Changes to an antibody Fv against an ESAT-6-like protein

The target was an ESAT-6-like protein from Eubacteriales: MAGTIKITPEELRSAAGFLKDKLDAMTSEANQLKARIDTVTSNWEGAAQSAFVAEFTDKMWPVLSKNLPELITGIQGQLNATAKTMEDTDAAIASKIK

The starting binder was an antibody Fv: VH: QVQLKQSGPGLVQPSQSLSITCTVSGFSLTVYSVHWVRQSPGKGLEWLGVIWSDGNTDYNTPFTSRLSINKDNSKSQVFFKMNSLQSNDTAIYYCARRLSDDDNVLGYWGQGTLVTVSA VL: DILLTQSPVILSVSPGERVSFSCRASQSIDKFLHWYQQRTNGSPRLLIKYASTLVDGIPSRFSGSGSGTDFTLSINSVESEDIADYYCQQTFALPRTFGAGTKLELK

Predicted structure:
């Protein structure tokens, strides 16, 4: 009995909404982290401190600000697209049964 | 049609609690978060907090000890409660929703609830 | 918290004039700055999102520019219906914060 539990378009859209809300919350925290790091590093003088800034800028920040958001947005889009396909299929089937 | 409708205005005695119900239509609370913002003469527009689609909340730091936001997804209602009101809590209180799936900007606003805390 | 400073406090204009509203952030907020209009007894109405994107249904006489810390809202030819308060708001971080507003009034 594979498929005896049926996910609905509403559940898919709810999962997409959950991902959007969590991405928004995570983006806010990541932006605050970056602002705190910028404040701490602006109080340093001399070239010796630049290695920490480069490591954050080159490695950590692209993950937090681009790669992770793009991944989550992609999953969100797939969930909404699947929900729409299910809705359109259900409507097409219903119109033929009459 | 997205709508947020708030319970009517209130007069509150000092040290008492404020309760506002935001009833939504045209969208699901399981998909969209609802934010709360107030507008007062002393502080202007002030973000108070949010209830996320999963029911978790984030509150602005000054309000964490006296603000409680809850919801009933099946009734499409969000419940705002703030305790220990003082005269500087006199304000118009709004509930609001993001504009779209692609934005986190508040594009839909309730009509506002005027709350007056008597001296 | 990110402070948004709006200037001037009041703009007095005649219909047809071009006006500009300023908003400055206490730190870089990239383009996460938004503009609202609020008429007397009304709720805030979103005009411009992400510094420069006009919201659907908002008249094209409204425009926005800027990034980082300095932002501008412009109305290229003021109409009487534009008499309102104007607020900037940031979504770069929680708590979300608003400017104190600029009042647009008739001369």
């Amino acid at each position: 009995m594979a498929g005896t539990i049926k996910i609905t378009p509403e559940e898919l859209r709810s999962a997409a909404g959950f991902l959007k809300d969590k991405l928004d919350a995570m983006t806010s925290e990541a932006n605050q982290l970056k602002a705190r790091i910028d404040t701490v590093t602006s109080n340093w003088e001399g070239a010796a401190q630049s290695a920490f800034v480069a490591e954050f800028t080159d490695k950590m920040w692209p993950v937090l600000s681009k790669n992770l958001p793009e991944l989550i947005t992609g999953i969100q889009g797939q969930l909404n697209a699947t929900a729409k396909t299910m809705e359109d299929t259900d409507a097409a089937i219903a119109s033929k049964i009459k | 049609q997205v709508q947020l409708k708030q319970s009517g205005p209130g007069l509150v005695q000092p040290s008492q609690s404020l309760s506002i119900t935001c009833t939504v239509s045209g969208f699901s609370l399981t998909v969209y978060s609802v934010h709360w913002v107030r507008q007062s003469p002393g502080k202007g527009l002030e973000w108070l907090g949010v209830i996320w689609s999963d029911g978790n909340t984030d509150y602005n730091t000054p309000f964490t000890s006296r603000l409680s936001i809850n919801k009933d997804n099946s009734k499409s209602q969000v419940f705002f409660k703030m305790n220990s009101l003082q005269s500087n809590d006199t304000a118009i209180y709004y509930c609001a929703r993001r504009l779209s799936d692609d934005d986190n900007v508040l594009g839909y606003w309730g009509q506002g609830t005027l709350v007056t805390v008597s001296a | 918290d990110i402070l948004l400073t709006q200037s001037p406090v009041i703009l007095s204009v005649s219909p047809g004039e071009r006006v500009s509203f300023s908003c400055r952030a206490s730190q870089s907020i990239d383009k996460f700055l938004h503009w609202y209009q609020q008429r007397t007894n009304g709720s805030p109405r979103l005009l411009i999102k992400y510094a420069s994107t006009l919201v659907d249904g908002i008249p094209s006489r409204f425009s926005g520019s800027g990034s980082g810390t300095d932002f501008t809202l412009s109305i290229n030819s003021v109409e009487s219906e534009d008499i309102a308060d104007y607020y900037c708001q940031q979504t770069f971080a929680l708590p979300r914060t608003f400017g104190a507003g600029t009042k647009l009034e008739l001369k």

The site lay on a helical surface of the target, running from Glu10 to Ala35 and taking in Gln76 and Asn80. It was largely polar, with Arg13, Lys20, Asp21, Lys22 and Asp24 among its charged residues. All structures and effects on binding described here were computed, and none was measured.

Binder residues carry the prefix H: or L: for the heavy or light chain, and target residues have no prefix. Numbering is sequential along each chain and follows no antibody scheme. Each mutant was made from the best design up to that point, called the reference, and compared with it. The starting Fv, which could not be placed reliably on the target, was the first reference.

1. H:N104I, in CDR-H3, was expected to hurt binding. It exchanged a polar amide for a branched hydrocarbon, but neither version of the Fv settled into a dependable position, so no contact could account for the difference. The starting Fv remained the reference.

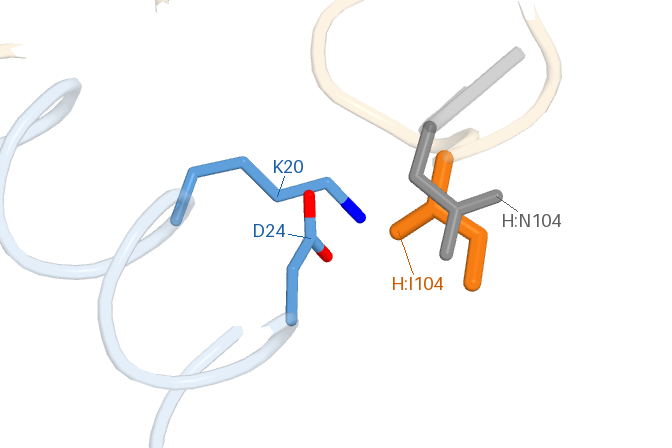
H:N104I is shown with target Lys20 and Asp24, with the old side chain in gray, the new one in orange and the target's residues in blue. Here and below, any dashes link polar atoms that lie close in one sampled model; some don't hold up in repeat predictions, and the text doesn't count them.

2. The CDR-H2 change H:S53R was also expected to hurt. A small hydroxyl side chain gave way to a long, positively charged one, and the placement of the Fv stayed uncertain. With no interface to explain the result, the change was dropped.

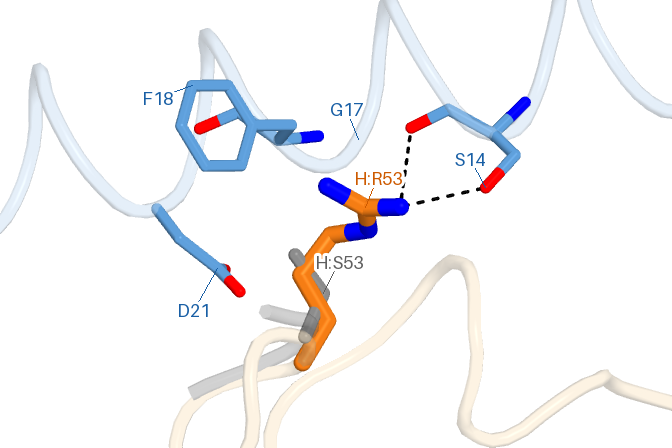
H:S53R is shown with target Ser14, Gly17, Phe18 and Asp21.

3. With L:L94I, in CDR-L3, the expected effect was to hurt binding. Isoleucine is about as large and hydrophobic as leucine but branches closer to the backbone. Neither model was firm enough to show why that mattered, and L:Leu94 stayed.

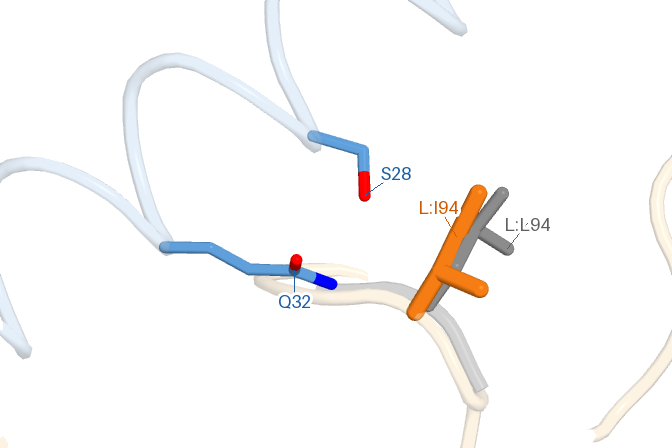
L:L94I is shown with target Ser28 and Gln32.

4. H:S53T was expected to help. Where the serine version had no defined binding position, this mutant did: H:Thr53 lay against Asp21 and hydrogen-bonded to it through both backbone and side-chain interactions. Threonine keeps the hydroxyl of serine and adds a methyl group, which may have supplied some packing while orienting the hydroxyl toward the acid. This mutant became the reference.

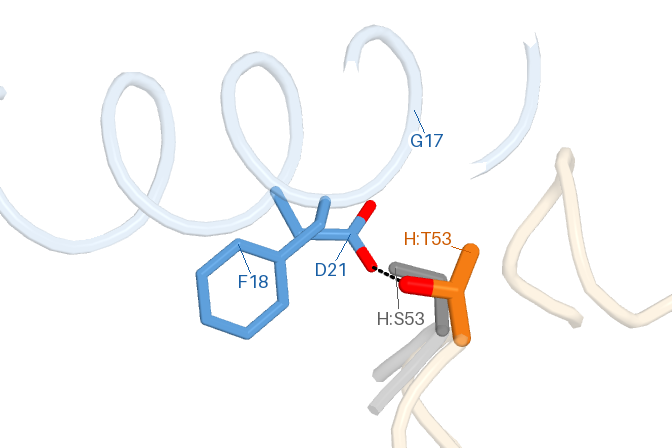
H:S53T is shown with target Gly17, Phe18 and Asp21.

5. In CDR-H1, H:V31K was expected to hurt badly. H:Val31 had rested against Arg13, whereas with lysine the Fv no longer docked convincingly. An arginine offers a hydrocarbon stem that a small nonpolar residue can lean on, and putting another positive charge beside it probably brought repulsion. Valine was retained.

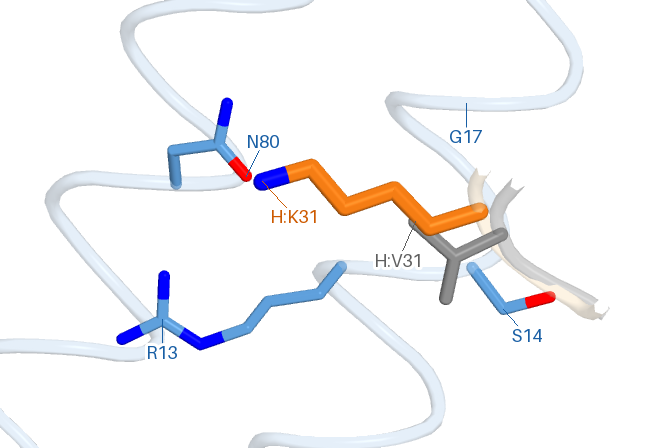
H:V31K is shown with target Arg13, Ser14, Gly17 and Asn80.

6. L:L94F was expected to help a great deal. The leucine had made a backbone hydrogen bond to Ser28, while the phenylalanine packed against that residue instead. L:Arg96 also gained a hydrogen bond to Ser28, although H:Asp101 lost its backbone hydrogen bond to Gln76. A small serine leaves room on a helix surface, and the broad ring plausibly covered that space better than leucine. The change joined H:S53T in the reference.

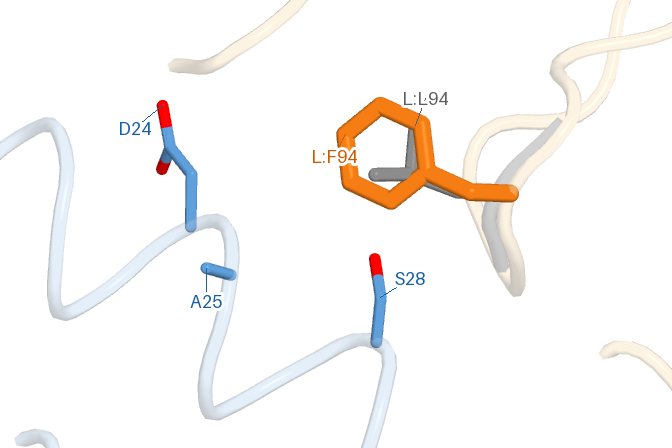
L:L94F is shown with target Asp24, Ala25 and Ser28.

7. Another CDR-L3 change, L:F92D, was expected to hurt severely. L:Phe92 had packed against Asn31 and Ala35 and made a backbone hydrogen bond to Asn31. With aspartate, the whole binding position became uncertain. A short carboxylate offers little packing surface and is costly to shield from water, which probably made it a poor fit for this uncharged patch. It was not kept.

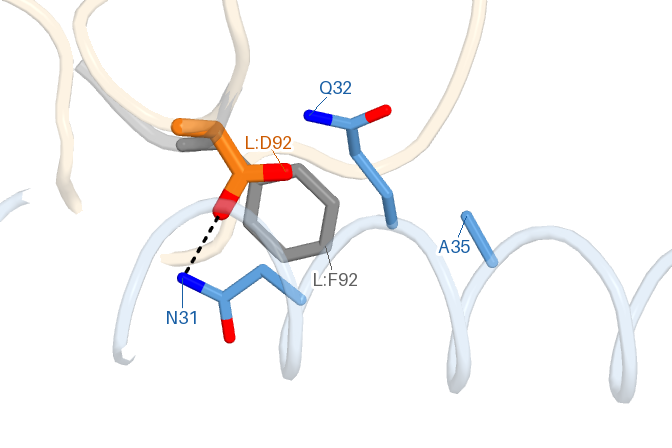
L:F92D is shown with target Asn31, Gln32 and Ala35.

8. Made together, L:F32R in CDR-L1 and L:A93V in CDR-L3 were expected to help. L:Phe32 had lain against Thr27 and Asn31, but the arginine only grazed Thr27. L:Val93 kept the alanine's contact with Gln32 and reached Asn31 as well. Backbone hydrogen bonds appeared from H:Asp101 to Gln76 and from L:Phe94 to Ser28, while the bond from L:Arg96 to Ser28 disappeared. Valine may have taken over the packing at Asn31, but neither change was tested alone, so the credit belonged to the pair. Both were carried into the new reference.

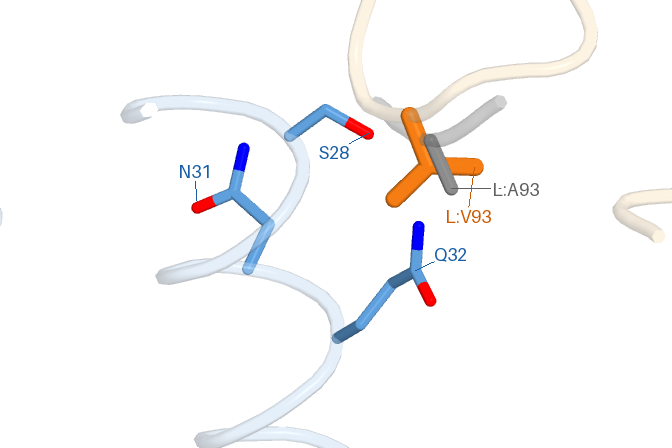
L:A93V is shown with target Ser28, Asn31 and Gln32.

9. H:T53L was expected to hurt greatly. The threonine's hydrogen bonding and packing with Asp21 were lost, and the leucine lay against Gly17 and Phe18 instead. Elsewhere, H:Arg98 formed a salt bridge with Asp21 and H:Asn104 a hydrogen bond to Asp24, without making up the loss. Taken with the serine and arginine results, this suggested that the position needed a compact hydroxyl side chain with a little extra packing surface. H:Thr53 stayed.

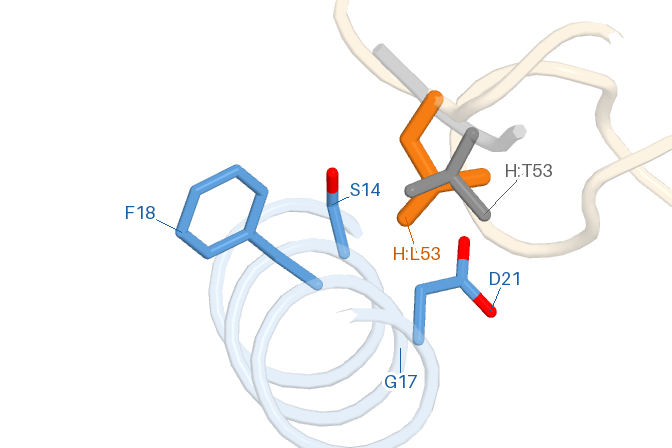
H:T53L is shown with target Ser14, Gly17, Phe18 and Asp21.

10. The conservative change H:V31I was expected to hurt. Isoleucine contacted Arg13 just as valine had. In the light chain, L:Phe94 gained packing against Asp24 and L:Arg96 a salt bridge to it, but the backbone hydrogen bond between H:Asp101 and Gln76 was lost. The extra carbon may have nudged the Fv out of position, which would mean that size mattered here as well as charge. The reference was unchanged.

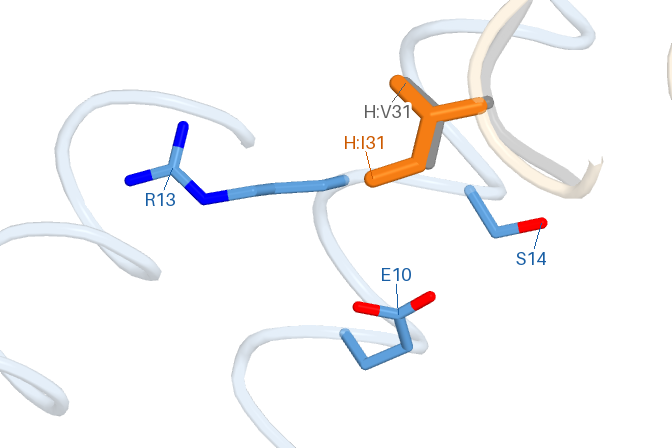
H:V31I is shown with target Glu10, Arg13 and Ser14.

11. A mutant combining H:V31R and L:F94L was expected to hurt markedly. H:Arg31 still lay against Arg13, but now held a positive charge close to it. L:Leu94 preserved the backbone hydrogen bonds that the phenylalanine made to Ser28 and Gln32, yet lost the packing against Ser28. H:Asp54 gained a salt bridge with Lys22, and the bond from H:Thr30 to Ser14 switched from a backbone to a side-chain interaction. Repulsion and lost packing were both plausible causes, and this mutant could not separate them. Neither change was adopted.

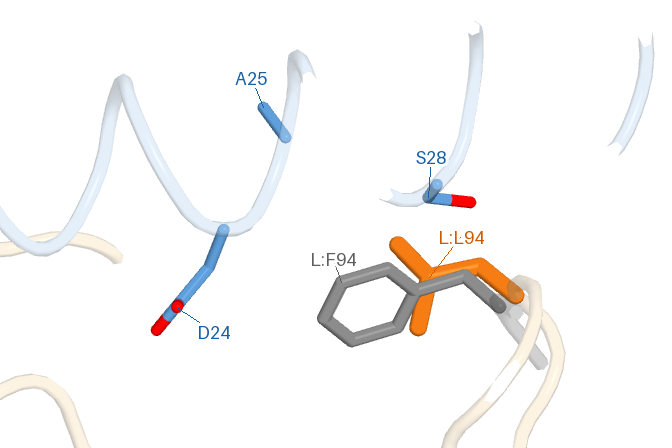
L:F94L is shown with target Asp24, Ala25 and Ser28.

12. H:W52D, in CDR-H2, was expected to hurt. The tryptophan had packed against Asp21, while the aspartate formed a salt bridge with Lys22. Asp21 found new partners, in a hydrogen bond from H:Ser33 and a salt bridge from H:Arg98, and H:Asn104 bonded to Asp24. However, H:Thr53 lost its packing and its side-chain hydrogen bond to Asp21. The added polar contacts were apparently worth less than the close fit of CDR-H2 around that residue, and the change was discarded.

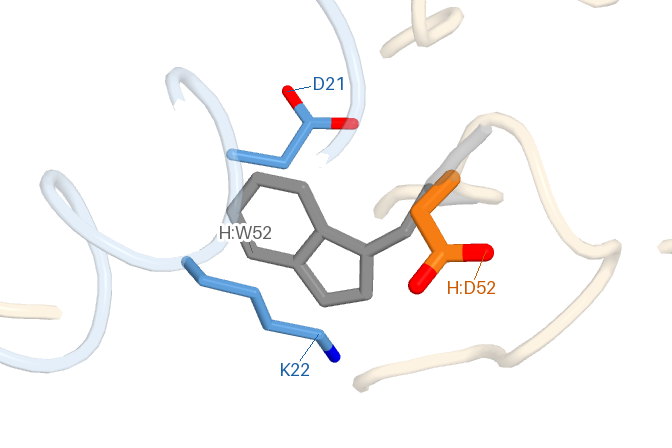
H:W52D is shown with target Asp21 and Lys22.

13. Pairing H:W52Y with L:V93Q was likewise expected to hurt. Tyrosine packed against Asp21 as tryptophan had, but neighboring H:Thr53 no longer did. L:Gln93 kept the valine's contact with Gln32 and traded Asn31 for Ser28. New contacts joined H:Val31 to Ser14, H:Asp54 to Lys22 and H:Asn104 to Asp24. Looser packing at Asp21 or at Asn31 could have been responsible, so neither change could be blamed alone. The reference stood.

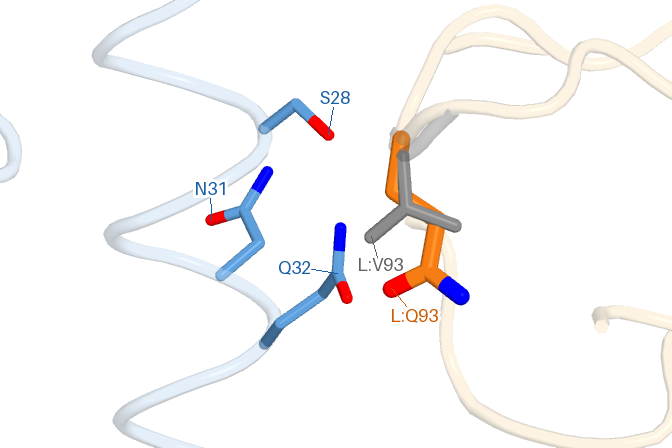
L:V93Q is shown with target Ser28, Asn31 and Gln32.

14. L:R32H was expected to make little difference. The arginine had only brushed Thr27, and the histidine had no persistent contact with the target. H:Asn104 also lost its packing against Asp24, at no evident cost. Position 32 of the light chain seemed to sit at the margin of this interface, with no particular need for arginine, though L:Arg32 remained in the reference.

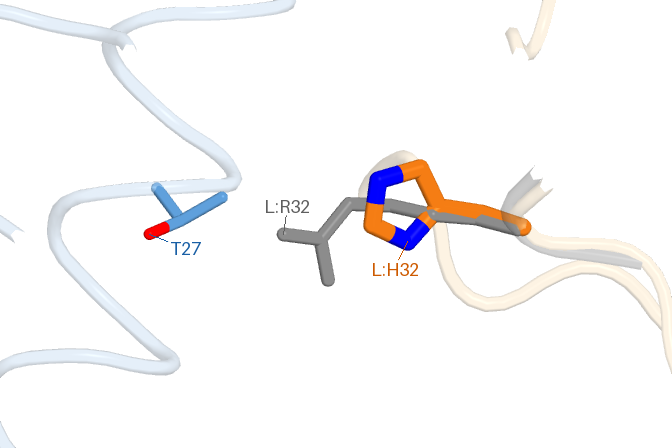
L:R32H is shown with target Thr27.

15. H:W52K together with the CDR-L1 change L:Q27V was expected neither to help nor to hurt. Lysine maintained the tryptophan's packing against Asp21, without forming a salt bridge. L:Gln27 had been in marginal contact with Ala35, and valine made no lasting contact. H:Thr53 gained packing against Gly17 and L:Phe94 against Asp24, while H:Asn104 lost its own against Asp24. The long stem of lysine may have stood in for the ring, although offsetting effects of the two changes could not be excluded. Neither was carried forward.

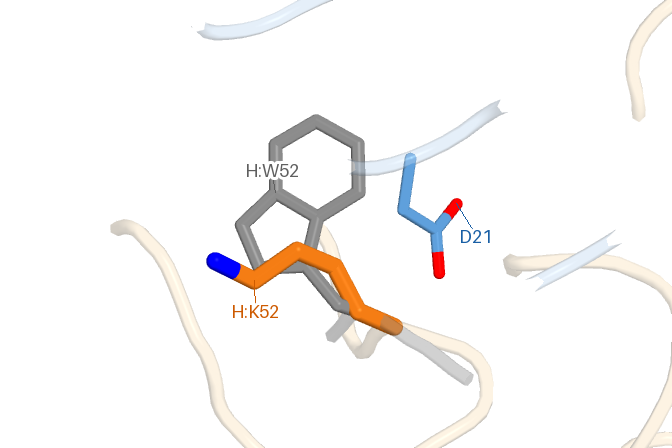
H:W52K is shown with target Asp21.

16. On its own, L:F94L was expected to hurt heavily. Leucine kept the backbone hydrogen bond to Ser28 but lost the packing there and the backbone hydrogen bond to Gln32. Salt bridges from H:Asp54 to Lys22 and from H:Arg98 to Asp21 did not compensate. This supported the value of the ring, and showed that the reversion could have been enough to explain the result of mutant 11. L:Phe94 was retained.

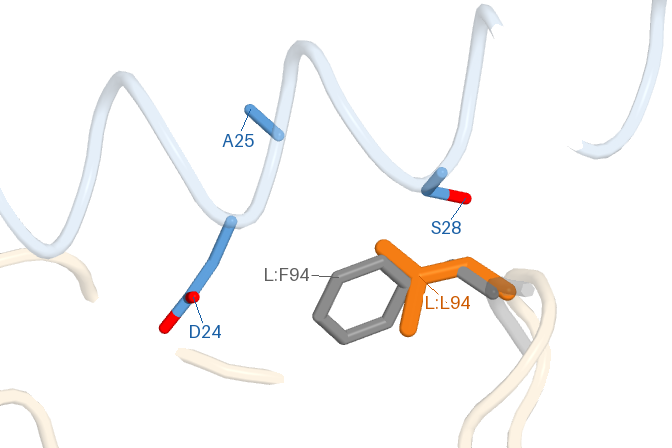
L:F94L is shown with target Asp24, Ala25 and Ser28.

17. Back in CDR-H3, H:R98K was expected to hurt a great deal. The arginine had packed against Lys20, whereas the lysine made a salt bridge with Asp21. The backbone hydrogen bond to Lys20 passed from H:Asp103 to H:Asp101, L:Phe94 gained packing against Asp24, and L:Arg96 formed a salt bridge with Asp24. Since the charge was conserved, the flat guanidinium group may have mattered for packing or for holding the loop in shape, but the contacts did not fully explain so large a loss. H:Arg98 stayed.

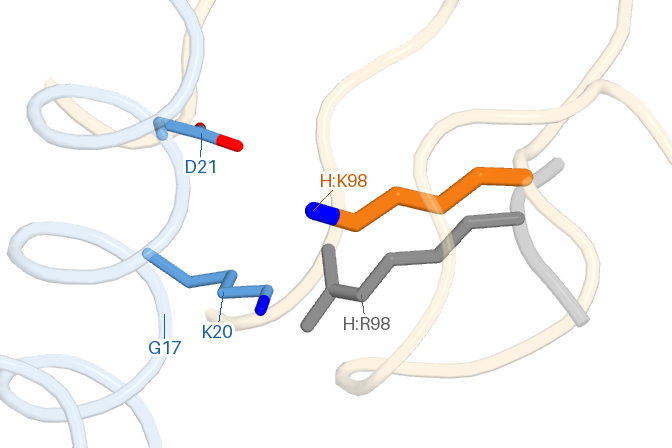
H:R98K is shown with target Gly17, Lys20 and Asp21.

18. L:F92L was expected to leave binding about the same. Leucine reproduced both the packing and the backbone hydrogen bond of phenylalanine at Asn31. Given the result with aspartate, the position appeared to need nonpolar bulk, with an aromatic ring optional. The reference was kept.

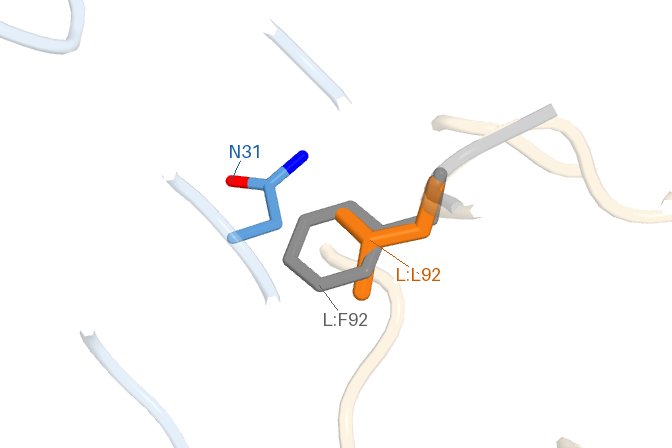
L:F92L is shown with target Asn31.

The best design overall was mutant 8, carrying H:S53T, L:F32R, L:A93V and L:L94F. It was predicted to bind far better than the starting Fv, although its modelled interface was only moderately certain.

Its sequence was: VH: QVQLKQSGPGLVQPSQSLSITCTVSGFSLTVYSVHWVRQSPGKGLEWLGVIWTDGNTDYNTPFTSRLSINKDNSKSQVFFKMNSLQSNDTAIYYCARRLSDDDNVLGYWGQGTLVTVSA VL: DILLTQSPVILSVSPGERVSFSCRASQSIDKRLHWYQQRTNGSPRLLIKYASTLVDGIPSRFSGSGSGTDFTLSINSVESEDIADYYCQQTFVFPRTFGAGTKLELK

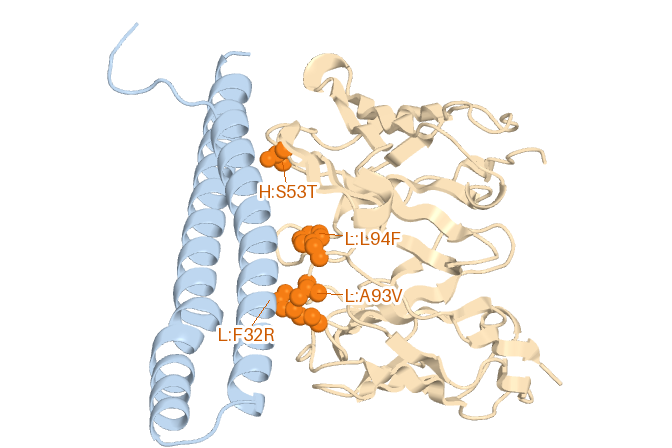
The whole final complex is shown with the target in pale blue, the binder in pale orange and the side chains that differ from the start as orange spheres.

Against this target, the predictions favored close packing along a polar helix. In the heavy chain, they favored threonine at position 53 to hydrogen-bond with Asp21, beside a residue at 52 able to pack against that acid, as tryptophan did. They favored a small nonpolar H:Val31 against Arg13, and H:Arg98 against Lys20. Hydrogen bonds from H:Ser28 and H:Thr30 to Glu10, and backbone bonds from H:Asp103 to Lys20 and H:Asp101 to Gln76, were also part of the final interface, though those positions were never varied.

In the light chain, CDR-L3 carried the interface. The predictions favored the aromatic L:Phe94 over Ser28 and a bulky nonpolar residue, phenylalanine or leucine, at position 92 against Asn31. L:Val93 fitted against Asn31 and Gln32, but its benefit was seen only together with L:F32R.

The changes to avoid, on these predictions, were positive charge or extra bulk at heavy-chain position 31, long side chains at 53, aspartate at 52 and lysine at 98, along with aspartate at light-chain position 92 and leucine or isoleucine at 94. Salt bridges to Asp21, Lys22 or Asp24 repeatedly appeared in mutants expected to bind worse, so they were no substitute for a close fit.